The target was a histidine-containing phosphotransfer (HPt) domain-containing protein from Pseudodesulfovibrio indicus, possibly just one domain of it. Its binding site was mostly helical, with a short loop, and mixed hydrophobic side chains with polar and charged ones.

Target sequence: MTDQFNPSAPGEGASGFDADAAREDMGLSDEEFALLAGRAREEIAARLEAVRQGFRESDLPGVALNSHTIKSVAASLGAEGVRRVAERLELCAREGDADRCSRHLPSMEGEAGWLLKVLGRL

The binder was a 113-residue nanobody. Numbering is sequential along each chain, not by an antibody scheme.

Starting nanobody: QVQLQESGGGLVQAGGSLRLSCAASGNTDDTVLMGWYRQAPGKEREFVAAIFRNGSAIYADSVKGRFTISRDNAKNTVYLQMNSLKPEDTAVYYCASGFGLYWGQGTQVTVSS

Predicted structure:
Amino acid sequence: MTDQFNPSAPGEGASGFDADAAREDMGLSDEEFALLAGRAREEIAARLEAVRQGFRESDLPGVALNSHTIKSVAASLGAEGVRRVAERLELCAREGDADRCSRHLPSMEGEAGWLLKVLGRL
Amino acid sequence: QVQLQESGGGLVQAGGSLRLSCAASGNTDDTVLMGWYRQAPGKEREFVAAIFRNGSAIYADSVKGRFTISRDNAKNTVYLQMNSLKPEDTAVYYCASGFGLYWGQGTQVTVSS
């Protein structure tokens, strides 16, 4: 059983996320995928806000935990762009390098923001 | 990395109930989204149900009202309560993390008429 998503095909957005391909790879109907997309959107949005708050409070463990959650949801969707930036942020937060972490936040905002828009149109 | 171990499968008469369990071990931070798929003989694997860590659940139409997915985050375990079982529910049931990032080995459910 090889259920790994193919790397993102070209499509709308910087990451190349292809919602139709993701739905087919997951084996979901349109209705099932729309429900999943809505729940994933809520989770990513909540975790992204928690990442922002973690930076404001200098809570790098919290940044790492919430970035990991975003990474996991993005990986499930095949949203490789978001997965990569979330992984970078998670790792630098675990290393305790606050300056490097803050430099990754704009990329996370961009990639996650785009994904949230795509998921919101389903 | 997450290891998934299913249990609770078996033989049951139509109308009966079974409860499947999926214990996750390893890096359980990767269990934000857990679920069940099933594969009947000669068919493609199909989605059954999924649950987020916060308890929000999604079900395939074919099982709504009969199956309930739940989780115990303290035990890192996800459950599938299957009621009003039908012969067409006969399949190998697979636990999955992240819709297939990690798979269990599967547990057989056989529903006899």
């Amino acid at each position: 059983m090889t259920d790994q998503f193919n790397p993102s095909a070209p499509g709308e957005g910087a990451s190349g996320f292809d919602a139709d391909a993701a739905r087919e790879d997951m084996g979901l109907s349109d209705e099932e995928f729309a429900l999943l997309a809505g729940r994933a959107r809520e989770e990513i949005a909540a975790r992204l806000e928690a990442v922002r708050q973690g930076f404001r409070e200098s809570d790098l463990p919290g940044v790492a935990l919430n970035s990991h959650t975003i990474k996991s949801v993005a990986a499930s969707l095949g949203a490789e762009g978001v997965r990569r930036v979330a992984e970078r942020l998670e790792l630098c937060a675990r290393e305790g390098d606050a300056d490097r972490c803050s430099r990754h936040l704009p990329s996370m905002e961009g990639e996650a923001g785009w994904l949230l828009k795509v998921l919101g149109r389903l | 990395q997450v290891q998934l171990q299913e249990s609770g499968g078996g033989l049951v008469q139509a109308g009966g109930s079974l409860r499947l369990s999926c214990a996750a071990s390893g890096n359980t931070d990767d269990t934000v989204l857990m679920g069940w798929y099933r594969q009947a003989p000669g068919k493609e694997r199909e989605f059954v149900a999924a649950i987020f860590r916060n308890g929000s659940a999604i079900y395939a139409d074919s099982v709504k009202g009969r199956f309930t997915i739940s989780r115990d985050n303290a035990k890192n375990t996800v459950y599938l309560q299957m009621n009003s079982l039908k012969p067409e529910d006969t399949a190998v049931y697979y636990c999955a993390s992240g819709f297939g990032l990690y798979w269990g080995q599967g547990t057989q459910v056989t529903v006899s008429s």

Every structure here was computed, and every effect on binding was a prediction drawn from the modelled interface, not a measurement.

At the start, the nanobody's CDR2 lay against the target's Leu35, Leu36, Arg39 and Ala40, and its CDR1 against His68, Ser72 and Ser76. CDR3 and the framework covered the target's Met26 and Leu28. Each variant was made from the best design so far and compared with it.

The first variant combined Val32 to Pro, Ser56 to Arg, Phe99 to Met and Leu101 to Gly, and binding was expected to fall sharply. No reliable pose emerged. In CDR3, Phe99 had covered the target's Met26, Leu28 and Leu36, and Leu101 had met Ala75, but no one mutation could be blamed.

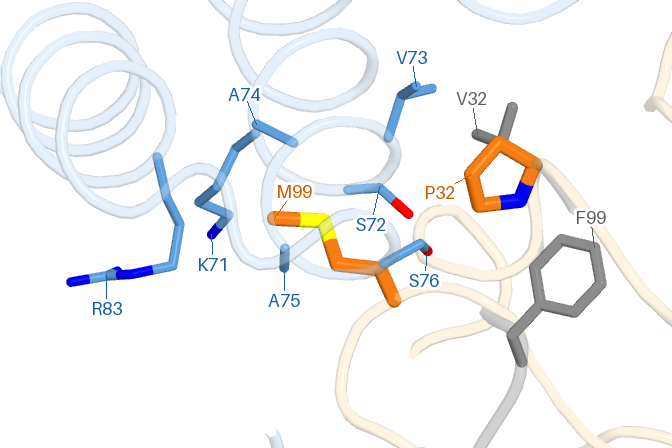
Phe99 to Met and Val32 to Pro laid onto the earlier pose near the target's Ser72 and Ser76, with old side chains gray, new ones orange and target residues blue. Each close-up shows one of several predicted models, with close polar atoms joined by dashes; some don't hold up in repeat predictions, and the text doesn't count them.

For Asp30 to Glu, Asn54 to Arg, Phe99 to Tyr and Gly100 to Asn, the predicted affinity declined. The complex could not be modelled with confidence. Tyrosine would add a hydroxyl to a hydrophobic contact, though the other mutations, at positions with little or no contact, may also have mattered.

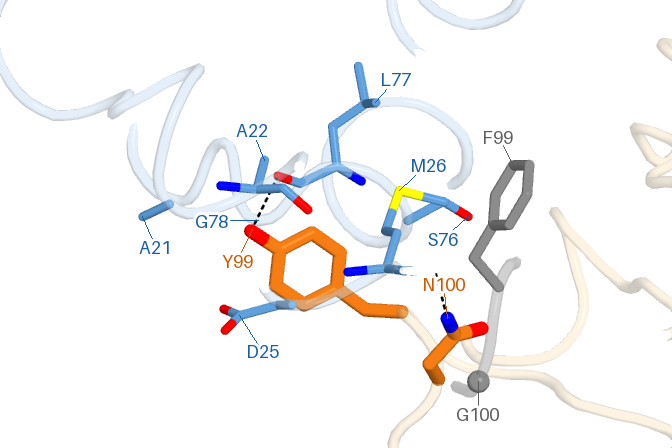
Phe99 to Tyr and Gly100 to Asn near the target's Asp25, Met26 and Ser76.

Next came Phe52 to Asp, Tyr59 to Ser, Gly98 to Glu and Gly100 to Ser, a predicted loss. In CDR2, Asp52 formed a salt bridge with the target's Arg39 but gave up the ring's packing on Leu36 and Ala40. Glu98 made backbone hydrogen bonds with the target's Ser72 and Ser76. The pose shifted, and framework Tyr37 lost its hydrogen bond to the target's Met26. The new polar contacts apparently did not repay these losses.

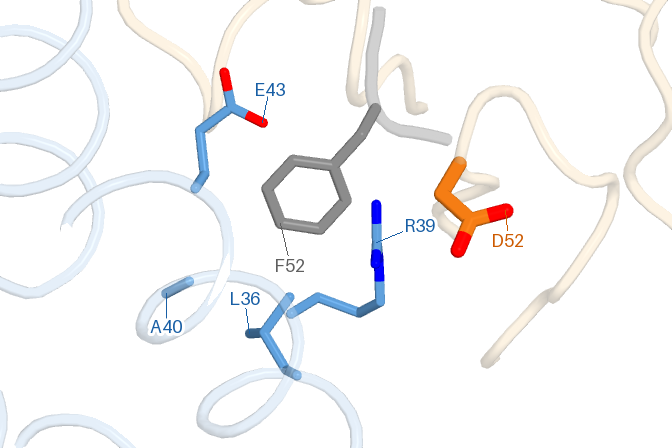
Phe52 to Asp beside the target's Leu36, Arg39 and Ala40.

With Phe52 to Leu alone, binding was expected to stay about level. The smaller side chain kept only the target's Arg39, while the binder's Val32 and Leu33 picked up the target's Val73 and Leu36, perhaps in compensation. Phe52 stayed.

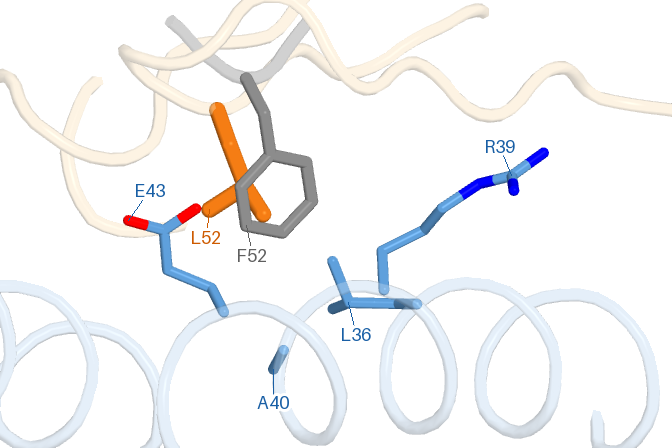
Phe52 to Leu beside the target's Leu36, Arg39 and Ala40.

Pairing Asp29 to Tyr with Leu101 to Phe brought a steep decline in predicted affinity. The original residues had rested on the target's His68 and Ala75, respectively. With rings in their place the pose was uncertain, and either might have crowded the interface.

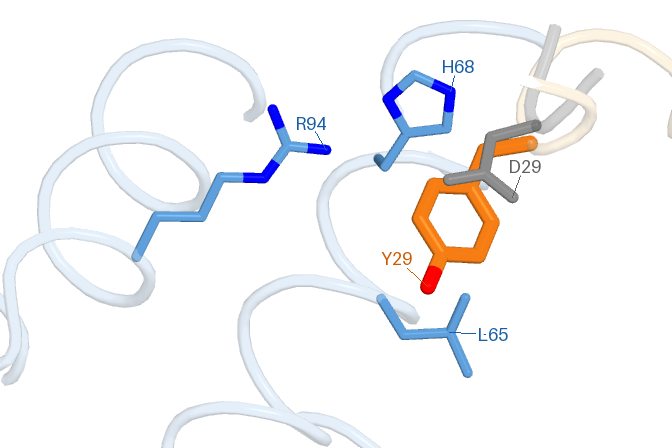
Asp29 to Tyr near the target's Leu65, His68 and Arg94.

The computed verdict on Phe52 to Tyr was a large loss. A single added hydroxyl left no dependable pose, suggesting that the space by the target's Leu36, Arg39 and Ala40 suited a nonpolar ring but not a longer one with a polar tip.

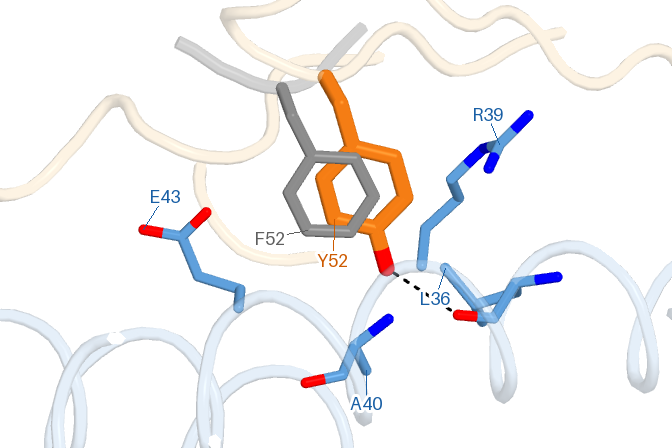
Phe52 to Tyr beside the target's Leu36, Arg39 and Ala40.

When Val32 to Met was combined with Phe52 to Asp, binding was expected to weaken. Val32, in CDR1, had packed on the target's Ser72, and the variant could not be placed reliably. Trading a hydrophobic ring for a charge was a plausible cause, although not isolated.

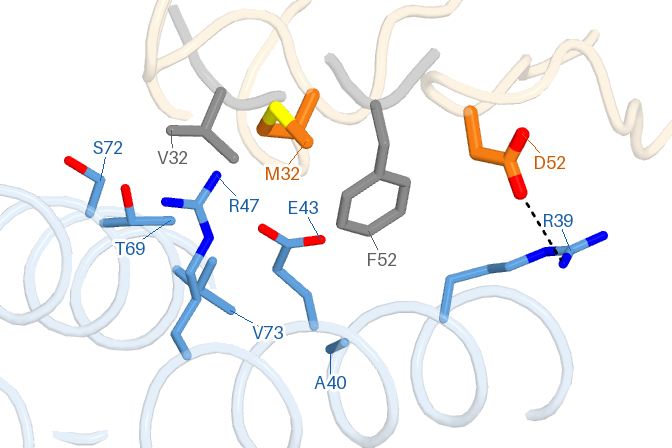
Phe52 to Asp and Val32 to Met near the target's Arg39, Glu43 and Ser72.

For Asp30 to Tyr with Gly98 to Tyr, predicted affinity dropped a long way. The original residues had only grazed the target's Ser72 and Ser76, respectively. No convincing complex formed, possibly because two rigid rings were too bulky there.

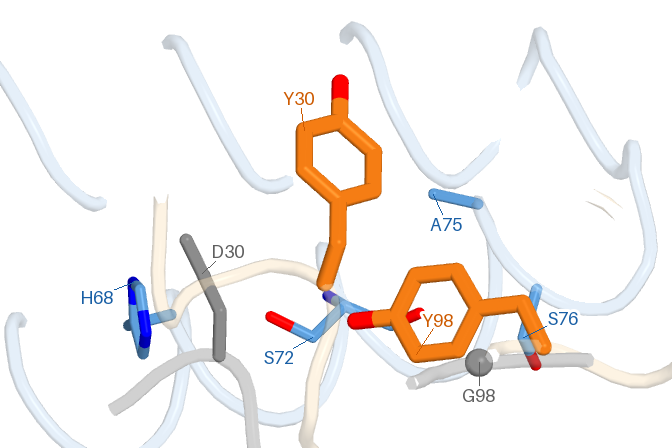
Gly98 to Tyr and Asp30 to Tyr near the target's His68, Ser72 and Ser76.

Gly98 to Met, on its own, was a predicted gain. Where glycine had no side chain to offer, methionine reached from CDR3 to pack on the target's Ser72 and Val73, probably filling space that suited a flexible nonpolar chain. The binder's Asp30 also gained a hydrogen bond to the target's Ser72, and its Ile58 packed on Glu32, although framework Asp61 came close to that same acidic residue. This became the best design so far.

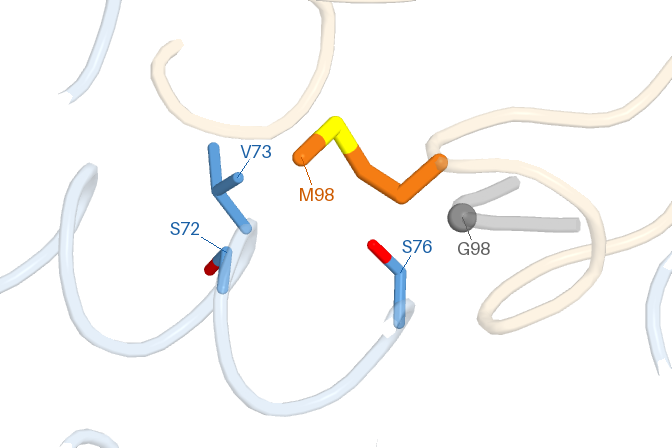
Gly98 to Met beside the target's Ser72, Val73 and Ser76.

With Met98 in place, Asp29 to Met was expected to weaken binding greatly. Asp29 now lay against the target's Leu65, and replacing it left the pose unresolved. That contact did not explain the loss, since methionine should suit a leucine neighbour.

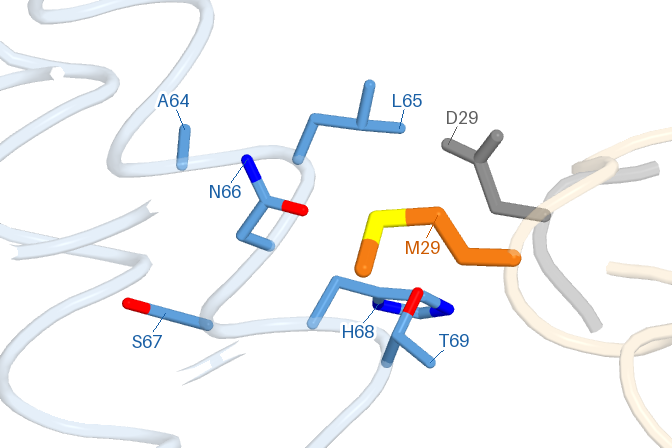
Asp29 to Met laid onto the earlier pose, near the target's Leu65 and His68.

Ser56 to His with Leu101 to Phe showed a large decline in predicted affinity, with no trustworthy pose. Ser56, in CDR2, had been hydrogen bonded to the target's Arg39, and Leu101 had packed on Ala75. Both variants carrying Phe101 fared badly, but neither tested it alone.

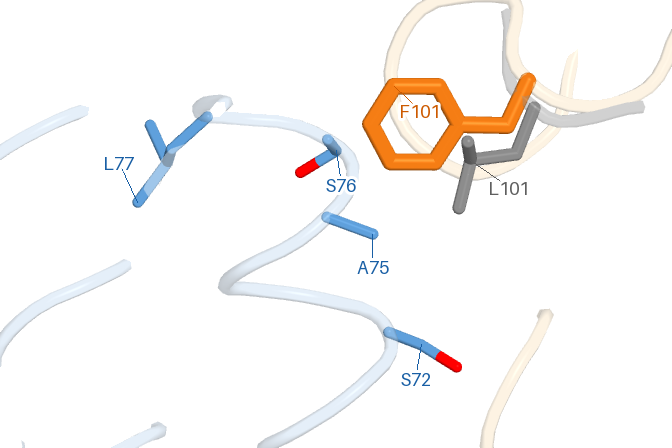
Leu101 to Phe laid onto the earlier pose, near the target's Ala75 and Ser76.

Phe52 to Leu was tried again, now alongside Met98, and the computed verdict was a loss. The nanobody adopted a different pose, with Leu52 on the target's Met26 instead of Leu36 and Arg39. The ring seemed to help hold this design in register, and a mutation tolerated in one background proved costly in another.

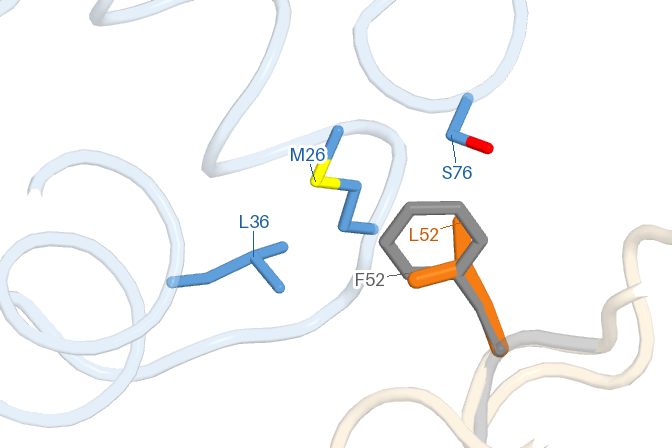
Phe52 to Leu with the old binder laid onto the new pose, near the target's Met26, Leu36 and Ser76.

Once Val32 to Tyr and Phe99 to Gly were made together, binding was expected to increase greatly. Val32 had by then been packing on the target's Glu43. Tyr32 hydrogen bonded to that carboxylate and packed on the target's Ser72 and Val73, using both its hydroxyl and its ring. Gly99 gave up the phenylalanine's hydrophobic contacts and only brushed the target's Ala75 and Ser76, perhaps making room for the shift in pose that occurred.

In the new pose, the binder's Leu33 packed on the target's Leu36 and Ser76, and its Asn54 hydrogen bonded to Glu43, while the binder's Asp30 and Ser56 lost their hydrogen bonds. Both mutations were carried forward, and the credit could not be divided.

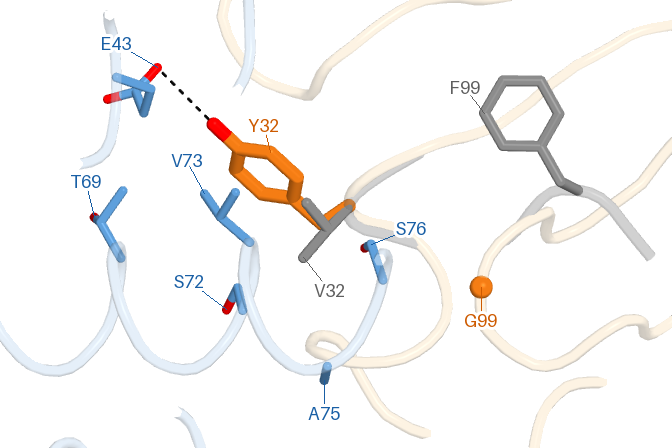
Val32 to Tyr and Phe99 to Gly with the old binder laid onto the new pose, near the target's Glu43, Ser72 and Val73.

For the CDR2 mutations Phe52 to His, Arg53 to Thr, Ala57 to Lys and Ile58 to Trp, predicted affinity fell steeply. No stable placement was found. Phe52 and Ile58 had together covered the target's Leu35 and Leu36, so a more polar ring at one position or a much larger one at the other may have spoiled the fit.

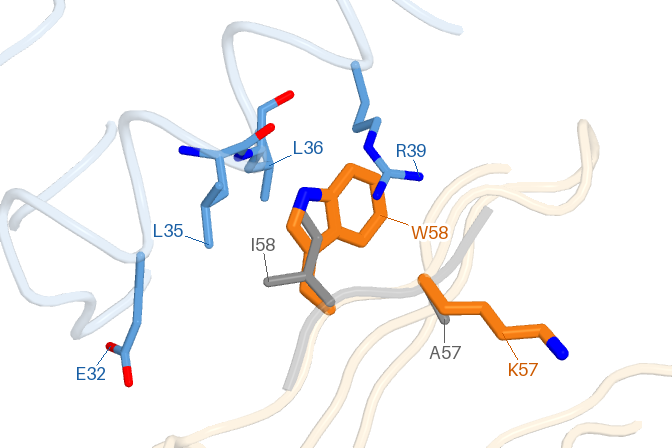
Ile58 to Trp and Ala57 to Lys laid onto the earlier pose, near the target's Leu35, Leu36 and Arg39.

Arg53 to Trp was predicted to be roughly neutral. Arginine had only skimmed the target's His68 and Ser72, and tryptophan made no lasting contact, so this position probably contributed little. It was not kept.

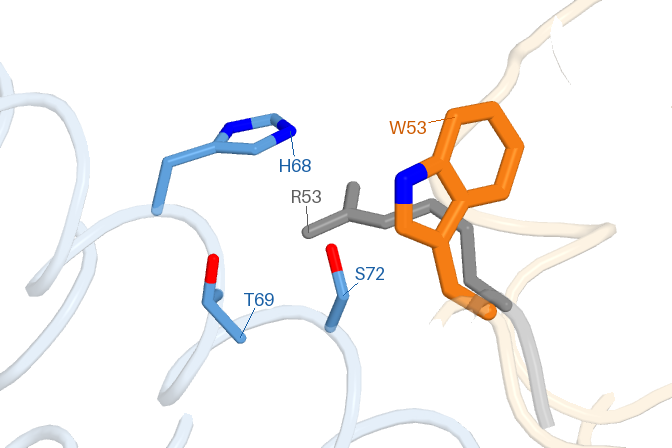
Arg53 to Trp near the target's His68, Thr69 and Ser72.

With Tyr32 to Arg, binding was expected to decrease sharply. Arginine might have paired with the target's Glu43, but it made only glancing contact there and at Thr69, losing tyrosine's hydrogen bond and packing. The pose shifted, and the binder's Asn54 also lost its bond to Glu43. Opposite charge was apparently no substitute for the ring's fit.

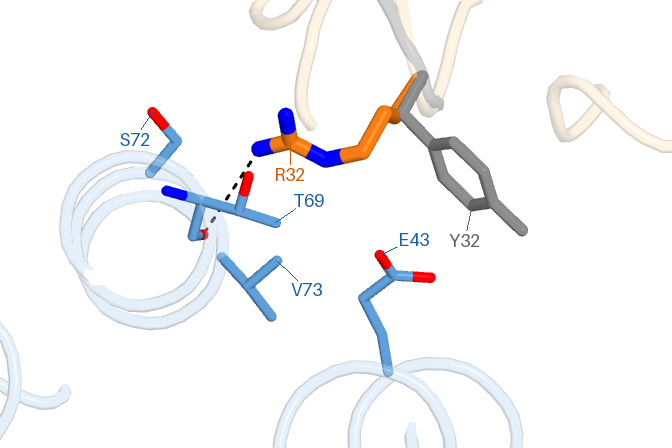
Tyr32 to Arg with the old binder laid onto the new pose, near the target's Glu43, Thr69 and Ser72.

The combination of Thr28 to Ile, Ser56 to Ala, Ala57 to Thr and Leu101 to Gly improved the predicted affinity. Ala56 packed on the target's Arg39, which serine had only grazed in this pose, plausibly because a methyl group suited arginine's aliphatic stem. Ile28 made no steady contact, Thr57 stayed marginal, and Gly101 gave up leucine's contact with the target's Asp25. Elsewhere, the binder's Asp29 gained a hydrogen bond to the target's His68, and its Asn54 packed on Glu43. All four mutations were kept, with none singled out.

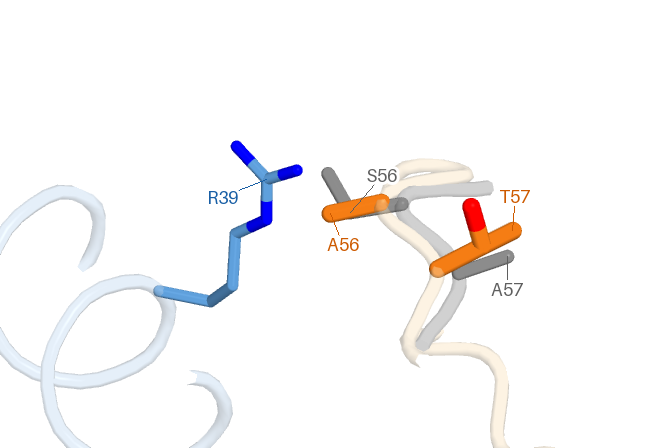
Ser56 to Ala and Ala57 to Thr beside the target's Arg39.

Tyr32 to Ala with Asn54 to Ser was a predicted loss. Ala32 still met the target's Ser72 but lost Val73 and the hydrogen bond to Glu43. Ser54 kept a hydrogen bond to the target's Glu43 without asparagine's packing. Shortening both side chains probably left this patch underfilled.

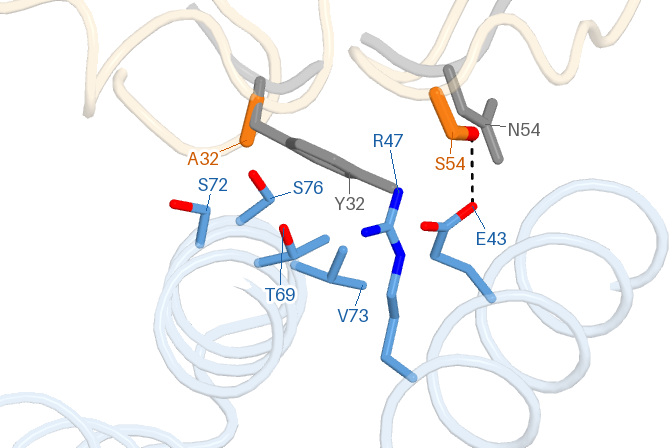
Tyr32 to Ala and Asn54 to Ser near the target's Glu43, Ser72 and Val73.

The best design overall carried Thr28 to Ile, Val32 to Tyr, Ser56 to Ala, Ala57 to Thr, Gly98 to Met, Phe99 to Gly and Leu101 to Gly. Its interface was modelled with confidence, and it was predicted to bind far better than the starting nanobody.

Final nanobody: QVQLQESGGGLVQAGGSLRLSCAASGNIDDTYLMGWYRQAPGKEREFVAAIFRNGATIYADSVKGRFTISRDNAKNTVYLQMNSLKPEDTAVYYCASMGGGYWGQGTQVTVSS

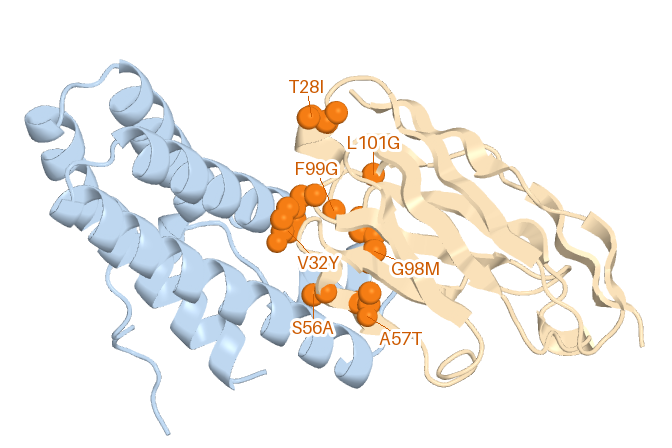
The whole final complex, with the target pale blue, the binder pale orange and side chains that differ from the start as orange spheres.

For this target, the predictions favored broad nonpolar packing with a few well-placed hydrogen bonds. The binder's Phe52, Ile58 and Leu33 covered the target's Leu36 and its neighbours, with little Ala56 against Arg39. Flexible Met98 ended up on the target's Met26 and Leu28, where Phe99 had begun, joined by the framework aromatics Tyr37 and Phe47. The target's Glu43 was best served by neutral hydrogen bond donors that also packed: Asn54, and Tyr32 with its ring on the target's Ser72 and Val73. The binder's Asp29 supplied a hydrogen bond to the target's His68.

The predictions argued against polar groups at binder position 52, arginine at 32, methionine at 29, and shortening 32 and 54 together. Less certainly, they disfavored new aromatic rings at 98 and 101. The binder's Asp61 remained near the like-charged Glu31 of the target, a possible weakness that no variant tested.